# A nanobody at the helix and strand edge of a GGDEF domain protein

A tyrosine near the end of a helix is the landmark of this site on a GGDEF domain-containing protein from Sulfolobaceae. Beyond it, the target chain turns through an acidic loop and returns as a β-strand, with hydrophobic side chains lying between strand and helix. All structures and binding outcomes here come from computation, with no experiment behind them.

The target sequence: MDGIKAGLLKLKEITQDVKVFRFEDQYTLVGIAKVGCRDKSKIVDAVLDEVYKHGDEFNLTILLLTRDSFEKIKDSLGEDITERVLAGSEEVL

The starting nanobody: QVQLQESGGGLVQPGGSLRLSCAASGTPFGYKPVGWYRQAPGKERELVASIRGYTGKYYAESVEGRFTISRDNVKNTLYLQMNSLKPEDTAMYYCRDKDTDSWGQGTQVTVSS

In silico complex, binder last:
Amino acid sequence: MDGIKAGLLKLKEITQDVKVFRFEDQYTLVGIAKVGCRDKSKIVDAVLDEVYKHGDEFNLTILLLTRDSFEKIKDSLGEDITERVLAGSEEVL
Amino acid sequence: QVQLQESGGGLVQPGGSLRLSCAASGTPFGYKPVGWYRQAPGKERELVASIRGYTGKYYAESVEGRFTISRDNVKNTLYLQMNSLKPEDTAMYYCRDKDTDSWGQGTQVTVSS
Repeated sequence: MDGIKAGLLKLKEITQDVKVFRFEDQYTLVGIAKVGCRDKSKIVDAVLDEVYKHGDEFNLTILLLTRDSFEKIKDSLGEDITERVLAGSEEVL
Repeated sequence: QVQLQESGGGLVQPGGSLRLSCAASGTPFGYKPVGWYRQAPGKERELVASIRGYTGKYYAESVEGRFTISRDNVKNTLYLQMNSLKPEDTAMYYCRDKDTDSWGQGTQVTVSS
């Protein structure tokens, strides 16, 4: 939980908008940007470093998408839990 | 000191599947970041997918939902499962160990119709 929030906030520093989705035991963290970022590897590493500082052990996939691509696939990502995570809600499995 | 050998490329029809492998020798993959890159003629090399440990993954927008990265630390091998292949996926695919900045020689994937 705290690790996912930390990763979400880190990604928000880098991209225009962020979302996090949950499907069963899998989490998908989405950064939304106008165009693809040139140094995506460094962005992903920075986000994962923030997540793992909290010792969380969960399945996390990071996507960096344009708005158009996000709108095309968002329904396949599971439940949008972004506001719940930002509010610090307990028991995000 | 690490050597990376890609395999599994080939010619496939659109909609087909391939599984790429990258075997590391010398020094095994640890929990450090490893990934797949590709380069099509006339384009810059782009990151396709990466994995850190077993659970921290990234996929490029163009391959999300079609490609899956995984690793097997017993065999010291990185995989890329590629489904629903498109002509736009045609490229030389490279394995990279980001800790050592090591690259394989690449394996050609050609999606042709």

Numbering runs sequentially along each chain, without an antibody scheme. Mutations always refer to the binder, and each mutant is compared with the parent sequence, the best design up to that point.

At the start, the binder's CDR2 lies along the target strand, with T55, K57 and Y59 making backbone hydrogen bonds to target L60 and I62. Binder R52 and K98 form salt bridges with D49 and D45 on the target helix, and binder E61, in the framework, hydrogen-bonds to target T66 and S69.

## Between the helix and the strand

Y58L/K98G is predicted to diminish binding severely. In the parent, binder Y58 of CDR2 rests against target K40, V44, I62 and L64, while K98 of CDR3 bonds to target S41 and D45. The mutant cannot be placed reliably, so its contacts are unknown. It gives up both a broad ring and a complementary charge, and either loss could be responsible.

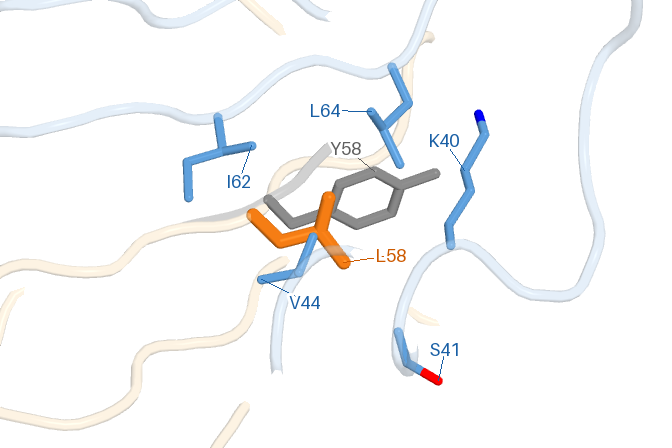
Y58L near target K40, S41, V44, I62 and L64, with the old side chain gray, the new one orange and target residues blue. Each close-up shows one of several predicted models, with close polar atoms joined by dashes; some don't hold up in repeat predictions, and the text doesn't count them.

For S50F/Y58M, the predicted effect is strongly negative. Binder S50, in CDR2, only grazes target V44, and phenylalanine adds considerable bulk there just as flexible methionine replaces the ring at 58. No dependable binding mode emerges, leaving crowding and lost packing as possible explanations.

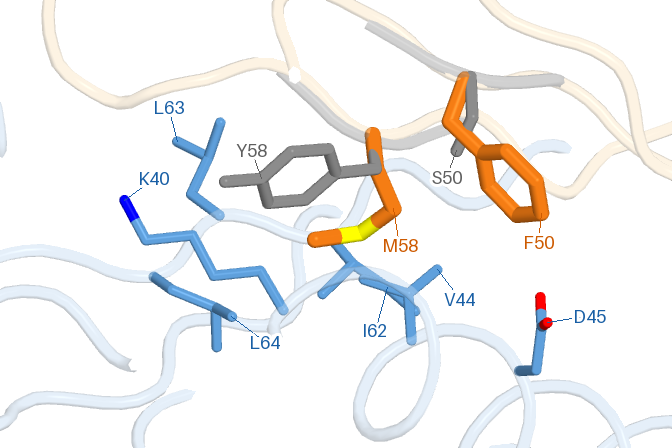
S50F/Y58M laid onto the parent's pose, near target K40, V44, D45, I62 and L64.

## The CDR2 turn and the acidic loop

R52K/Y54R is predicted to boost binding. Binder K52 keeps the salt bridge to target D49 and the contact with L48, and now meets target Y52 through a hydrogen bond involving the backbone. Binder Y54 had no lasting partner, whereas R54 forms a salt bridge with target D56. That charge pair plausibly outweighs some losses elsewhere, including the backbone bond from binder T55 to target L60, though neither mutation is tested alone. Both pass into the parent sequence.

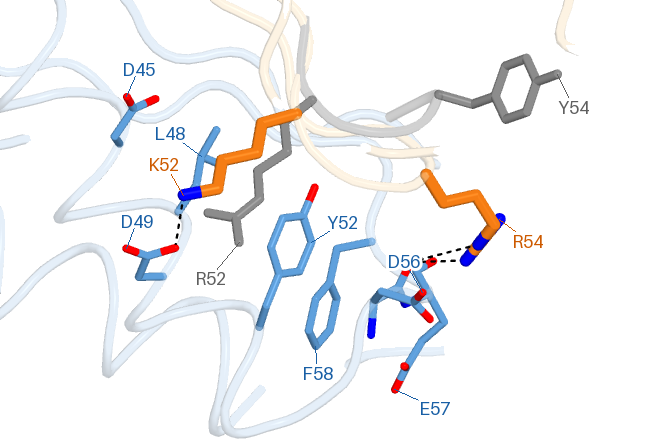
R52K/Y54R beside target L48, D49, Y52 and D56.

With G56L, computed binding goes up. The binder's glycine offered only a backbone hydrogen bond to target Y52, but leucine nestles among target V51, Y52, D56 and F58, where the helix gives way to the loop. Filling this largely nonpolar recess is the likely benefit. Nearby, binder Y37 gains a hydrogen bond to target S41 as K98 loses its own, and binder L47 reaches target V44. L56 is carried forward.

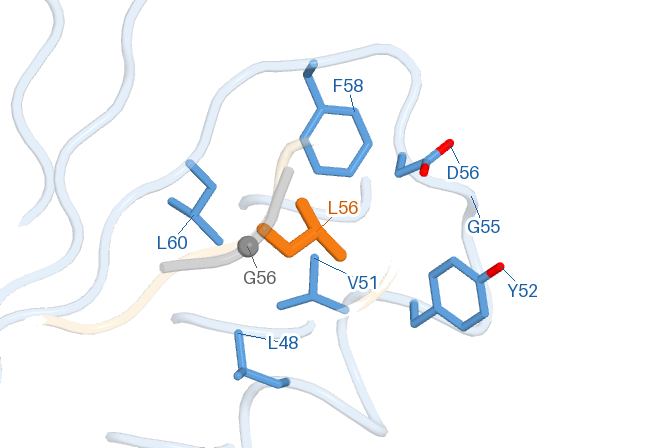
G56L among target V51, Y52, D56 and F58.

## The paired strands and their flanks

K57I/Y59H is predicted to be very harmful. Binder I57 keeps the backbone bonds to target L60 and I62. H59, however, only brushes the target strand, where Y59 lay against T61 and bonded to the backbone of I62. The damage may therefore come from a loosened strand pairing at 59, although the isoleucine could contribute.

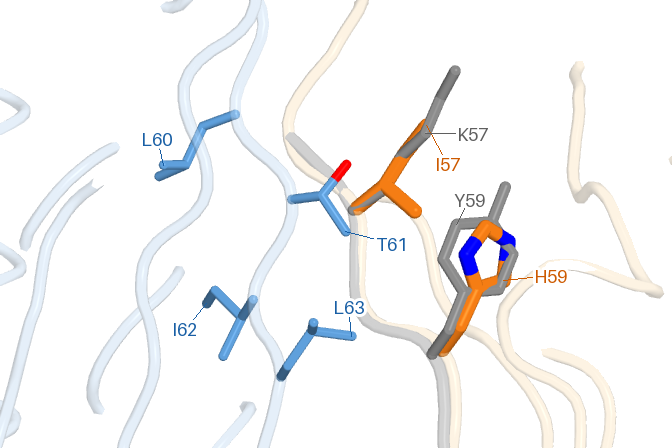
K57I/Y59H along target L60, T61, I62 and L63.

Computed binding drops steeply with T55V/Y58L. In this parent, binder T55 hydrogen-bonds to the backbone of target D56 and F58, touches N59 and again pairs with L60. Valine has a similar shape but no hydroxyl, and leucine at 58 removes the ring covering target V44, I62 and L64. With no trustworthy model of the complex, the two effects cannot be separated.

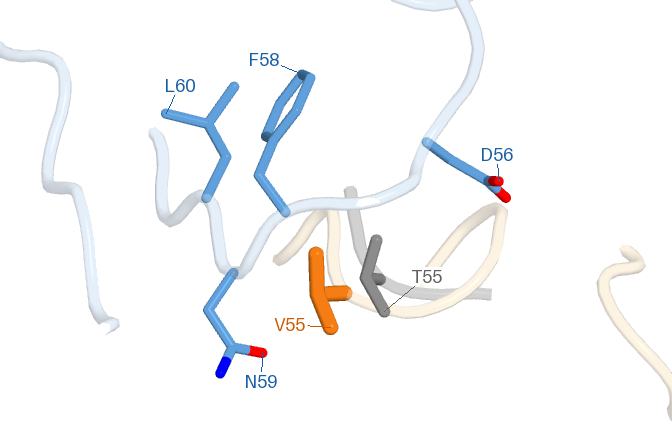
T55V beside target D56, F58, N59 and L60.

S50Y/L56S is predicted to be highly damaging. Tyrosine puts a large ring where the binder's serine just skims target V44 and L48, and serine at 56 is too short to fill the recess as leucine did. Either change could explain why the mutant finds no convincing position on the target.

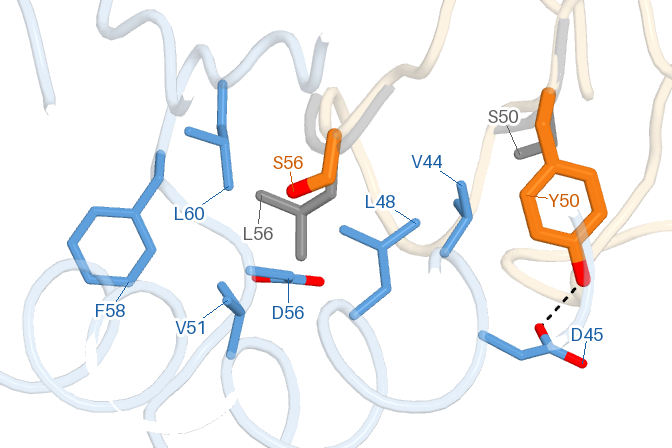
S50Y/L56S near target V44, L48, V51, D56 and F58.

K57R is predicted to be harmless, with no clear gain. Lysine and arginine make the same backbone bonds to target L60 and I62. This binder position appears to work through its main chain, so exchanging one long basic side chain for another matters little. The parent keeps K57.

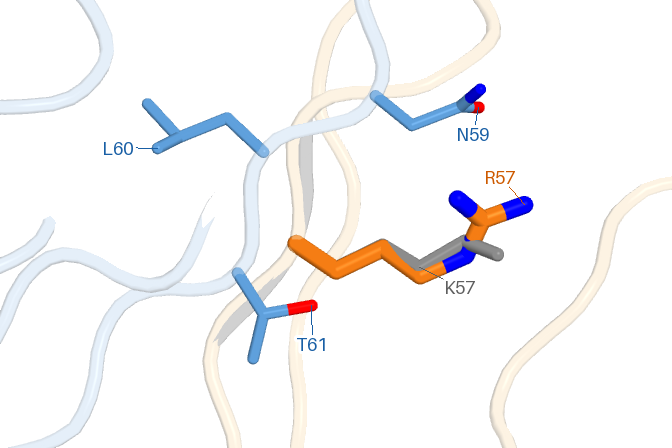
K57R next to target N59, L60 and T61.

## Around the tip of CDR2

The predicted effect of S50F/R54S is sharply negative. Binder F50 does settle against target V44 and L48, so the ring can be accommodated in this model. S54 still hydrogen-bonds to target D56 but cannot form the arginine's salt bridge. The added hydrophobic contact may fail to repay the lost charge pair, or may carry a cost of its own.

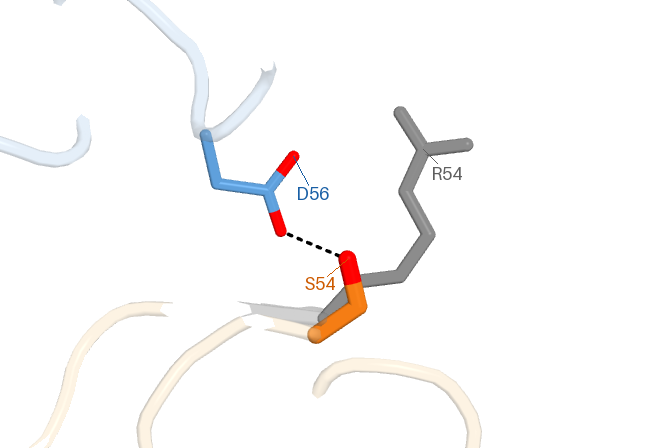
R54S beside target D56.

With T55Y/L56I, computed binding goes down. Binder Y55 lies against target E57, F58 and N59 and retains the pairing with L60, but loses the threonine's hydrogen bonds to the loop backbone. I56 picks up target L48 and lets go of F58, and the salt bridge from binder R54 to target D56 disappears. The loop seems better served by precise polar contacts than by added bulk.

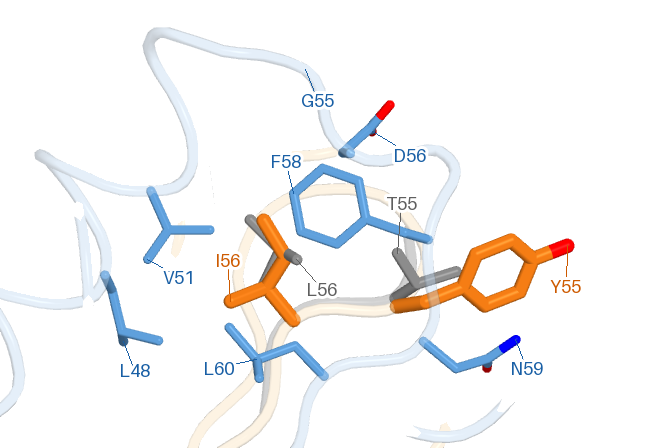
T55Y/L56I among target L48, V51, D56, F58 and N59.

L56S/Y59F is predicted to diminish binding greatly. Serine again withdraws the binder's leucine from target V51, Y52, D56 and F58, while phenylalanine removes just the hydroxyl of the tyrosine beside target T61. The emptied recess is the more obvious suspect, but the mutant's placement is too uncertain to confirm it.

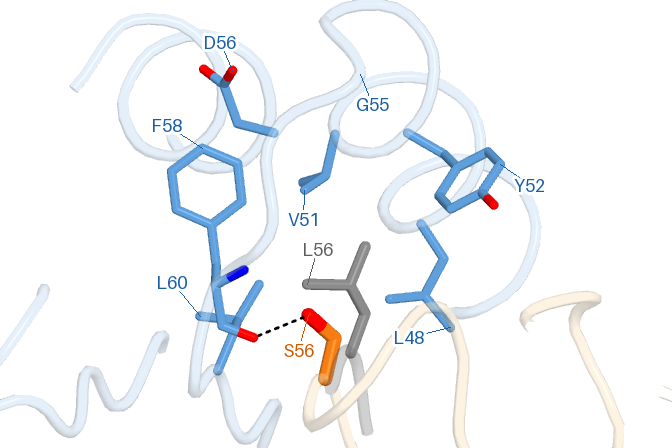
L56S facing target V51, Y52, D56 and F58.

On its own, G53L is predicted to be severely damaging. Binder G53 sits in the CDR2 turn, in only glancing contact with target Y52 and D56, and the leucine version yields no reliable complex. There may be no room for so large a side chain, or the turn may need backbone angles that glycine adopts most easily.

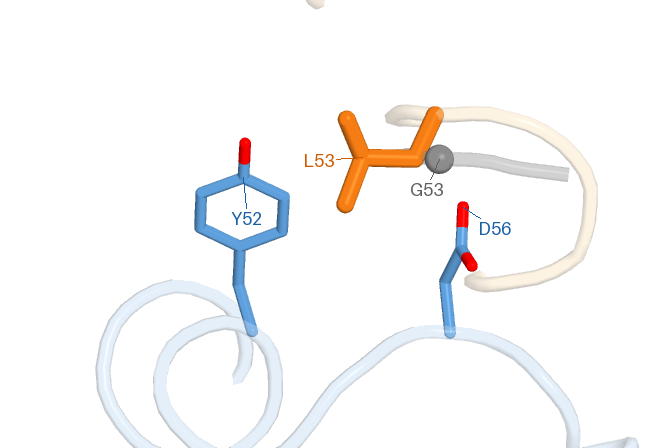
G53L close to target Y52 and D56.

K52R/L56K is predicted to be advantageous. The restored binder R52 keeps the salt bridge with target D49 and lies against L48 and Y52. Binder K56 preserves leucine's contacts with target V51, Y52 and F58, while adding hydrogen bonds to the backbone of G55 and F58 and a salt bridge with D56. Binder T55 also engages target D56 more closely.

Lysine suits a recess with hydrophobic walls and a polar rim, since a hydrocarbon stem carries its charged tip. That probably explains the gain, though the arginine's share is not isolated. Both mutations enter the parent sequence.

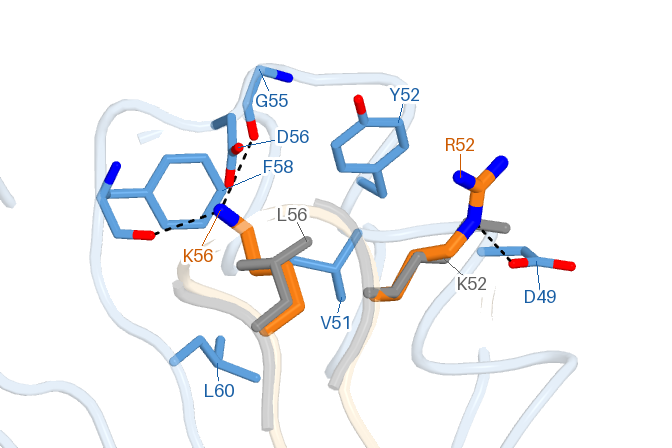
K52R/L56K among target D49, V51, Y52, G55, D56 and F58.

## Along the helix face

Computed binding falls a long way with R52S/Y59N. Binder S52 still touches target L48 and Y52 but has no salt bridge to D49. N59 in the binder keeps the backbone bond to target I62 while losing the tyrosine's contact with T61. Binder K56 and E61 also shed contacts, and new ones from P33 to the target helix apparently do not compensate. Either mutation could drive the decline.

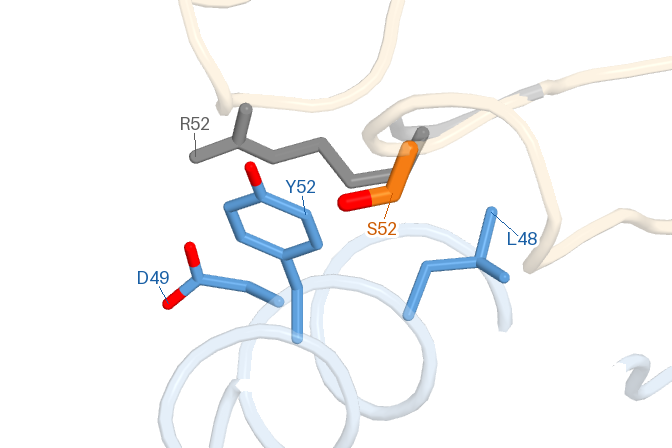
R52S beside target L48, D49 and Y52.

S50E/Y58W is predicted to be extremely harmful. Glutamate brings a negative charge next to target V44 and L48, on a helix that already carries D45 and D49. Tryptophan may be too wide for the tyrosine's place against target V44, I62 and L64. Both ideas remain conjecture, because the mutant has no well-defined binding mode.

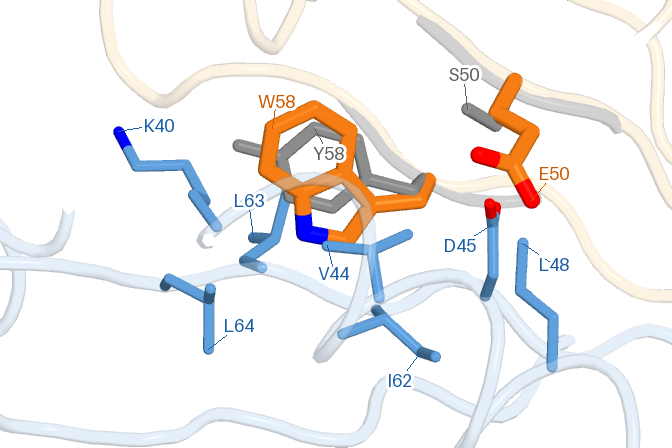
S50E/Y58W laid onto the parent's pose, near target V44, D45, L48, I62 and L64.

Y31W/Y58F is predicted to be tolerated, leaving binding about level. Binder residue 31, in CDR1, stays at the fringe, with only a light touch on target Y52. F58 in the binder covers target V44, I62 and L64 just as tyrosine did, which suggests that the ring matters more than the hydroxyl. The parent is unchanged.

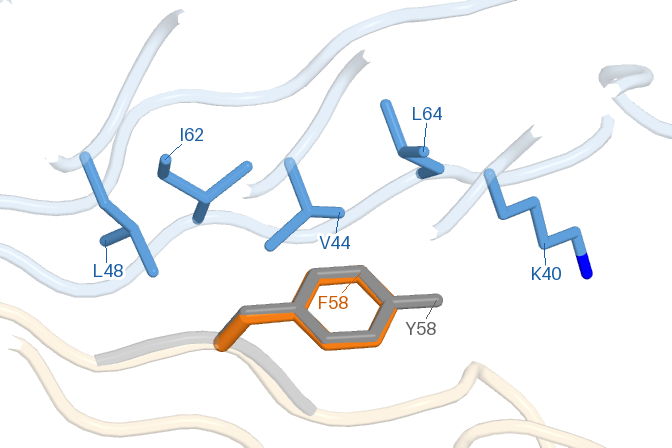
Y58F against target V44, I62 and L64.

For R52P, the predicted effect is heavily negative. Proline still contacts target L48 and Y52, but the salt bridge to D49 is gone and the nanobody sits in a different pose. Like serine, and unlike lysine or arginine, it leaves the aspartate without its charged partner. Its rigid backbone may also distort CDR2.

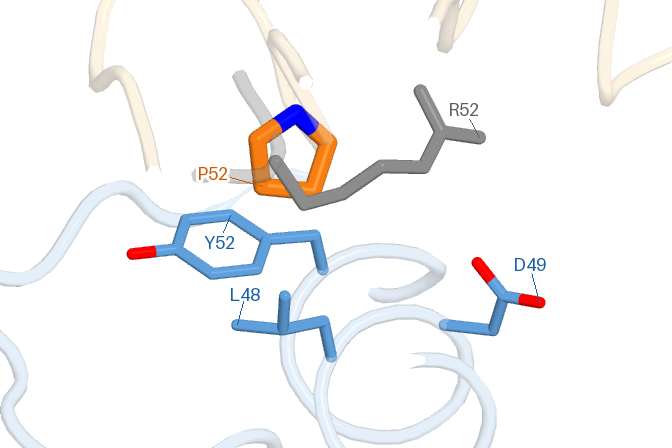
R52P beside target L48, D49 and Y52.

## The interface as a whole

The best design is the parent reached with K52R/L56K. Position 52 has returned to arginine, so it differs from the start only by Y54R/G56K. It is predicted to bind far better than the starting nanobody, and its interface is modelled with confidence.

Its sequence: QVQLQESGGGLVQPGGSLRLSCAASGTPFGYKPVGWYRQAPGKERELVASIRGRTKKYYAESVEGRFTISRDNVKNTLYLQMNSLKPEDTAMYYCRDKDTDSWGQGTQVTVSS

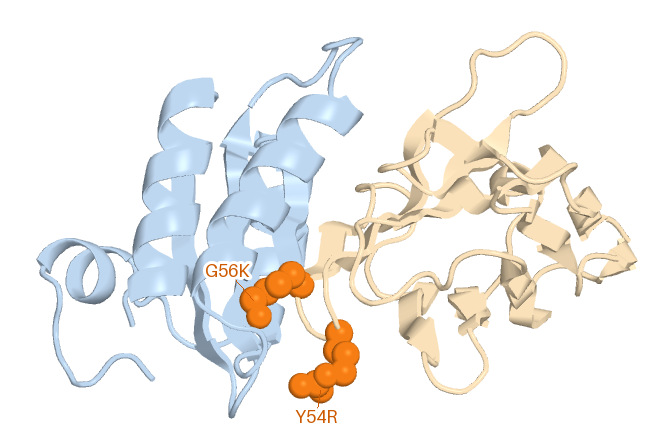
The final complex, with the target pale blue, the binder pale orange and the side chains that differ from the start as orange spheres.

The predictions favor a CDR2 that pairs with target L60 and I62 through the backbones of binder 55, 57 and 59, and meets the target's acidic residues with positive charge. That means arginine or lysine at binder 52 for target D49, and arginine at 54 for target D56. Binder 56 does best with a long side chain reaching among target V51, Y52 and F58: leucine is predicted to help, and lysine, alongside R52, to help further.

They also favor tyrosine or phenylalanine at binder 58 over target V44, I62 and L64, threonine at 55 against the loop, and tyrosine at 59 along the strand. Position 57 accepts either lysine or arginine. Binder Y37, L47, E61, E64 and K98 support the edges, though none is varied alone.

The clearest things to avoid are leucine in place of binder G53 and proline at 52. Larger residues at 50, serine at 52, 54 or 56, replacements for T55 or Y59, and leucine, methionine or tryptophan at 58 all accompany weaker predicted binding, but only in double mutants, so their individual costs remain uncertain.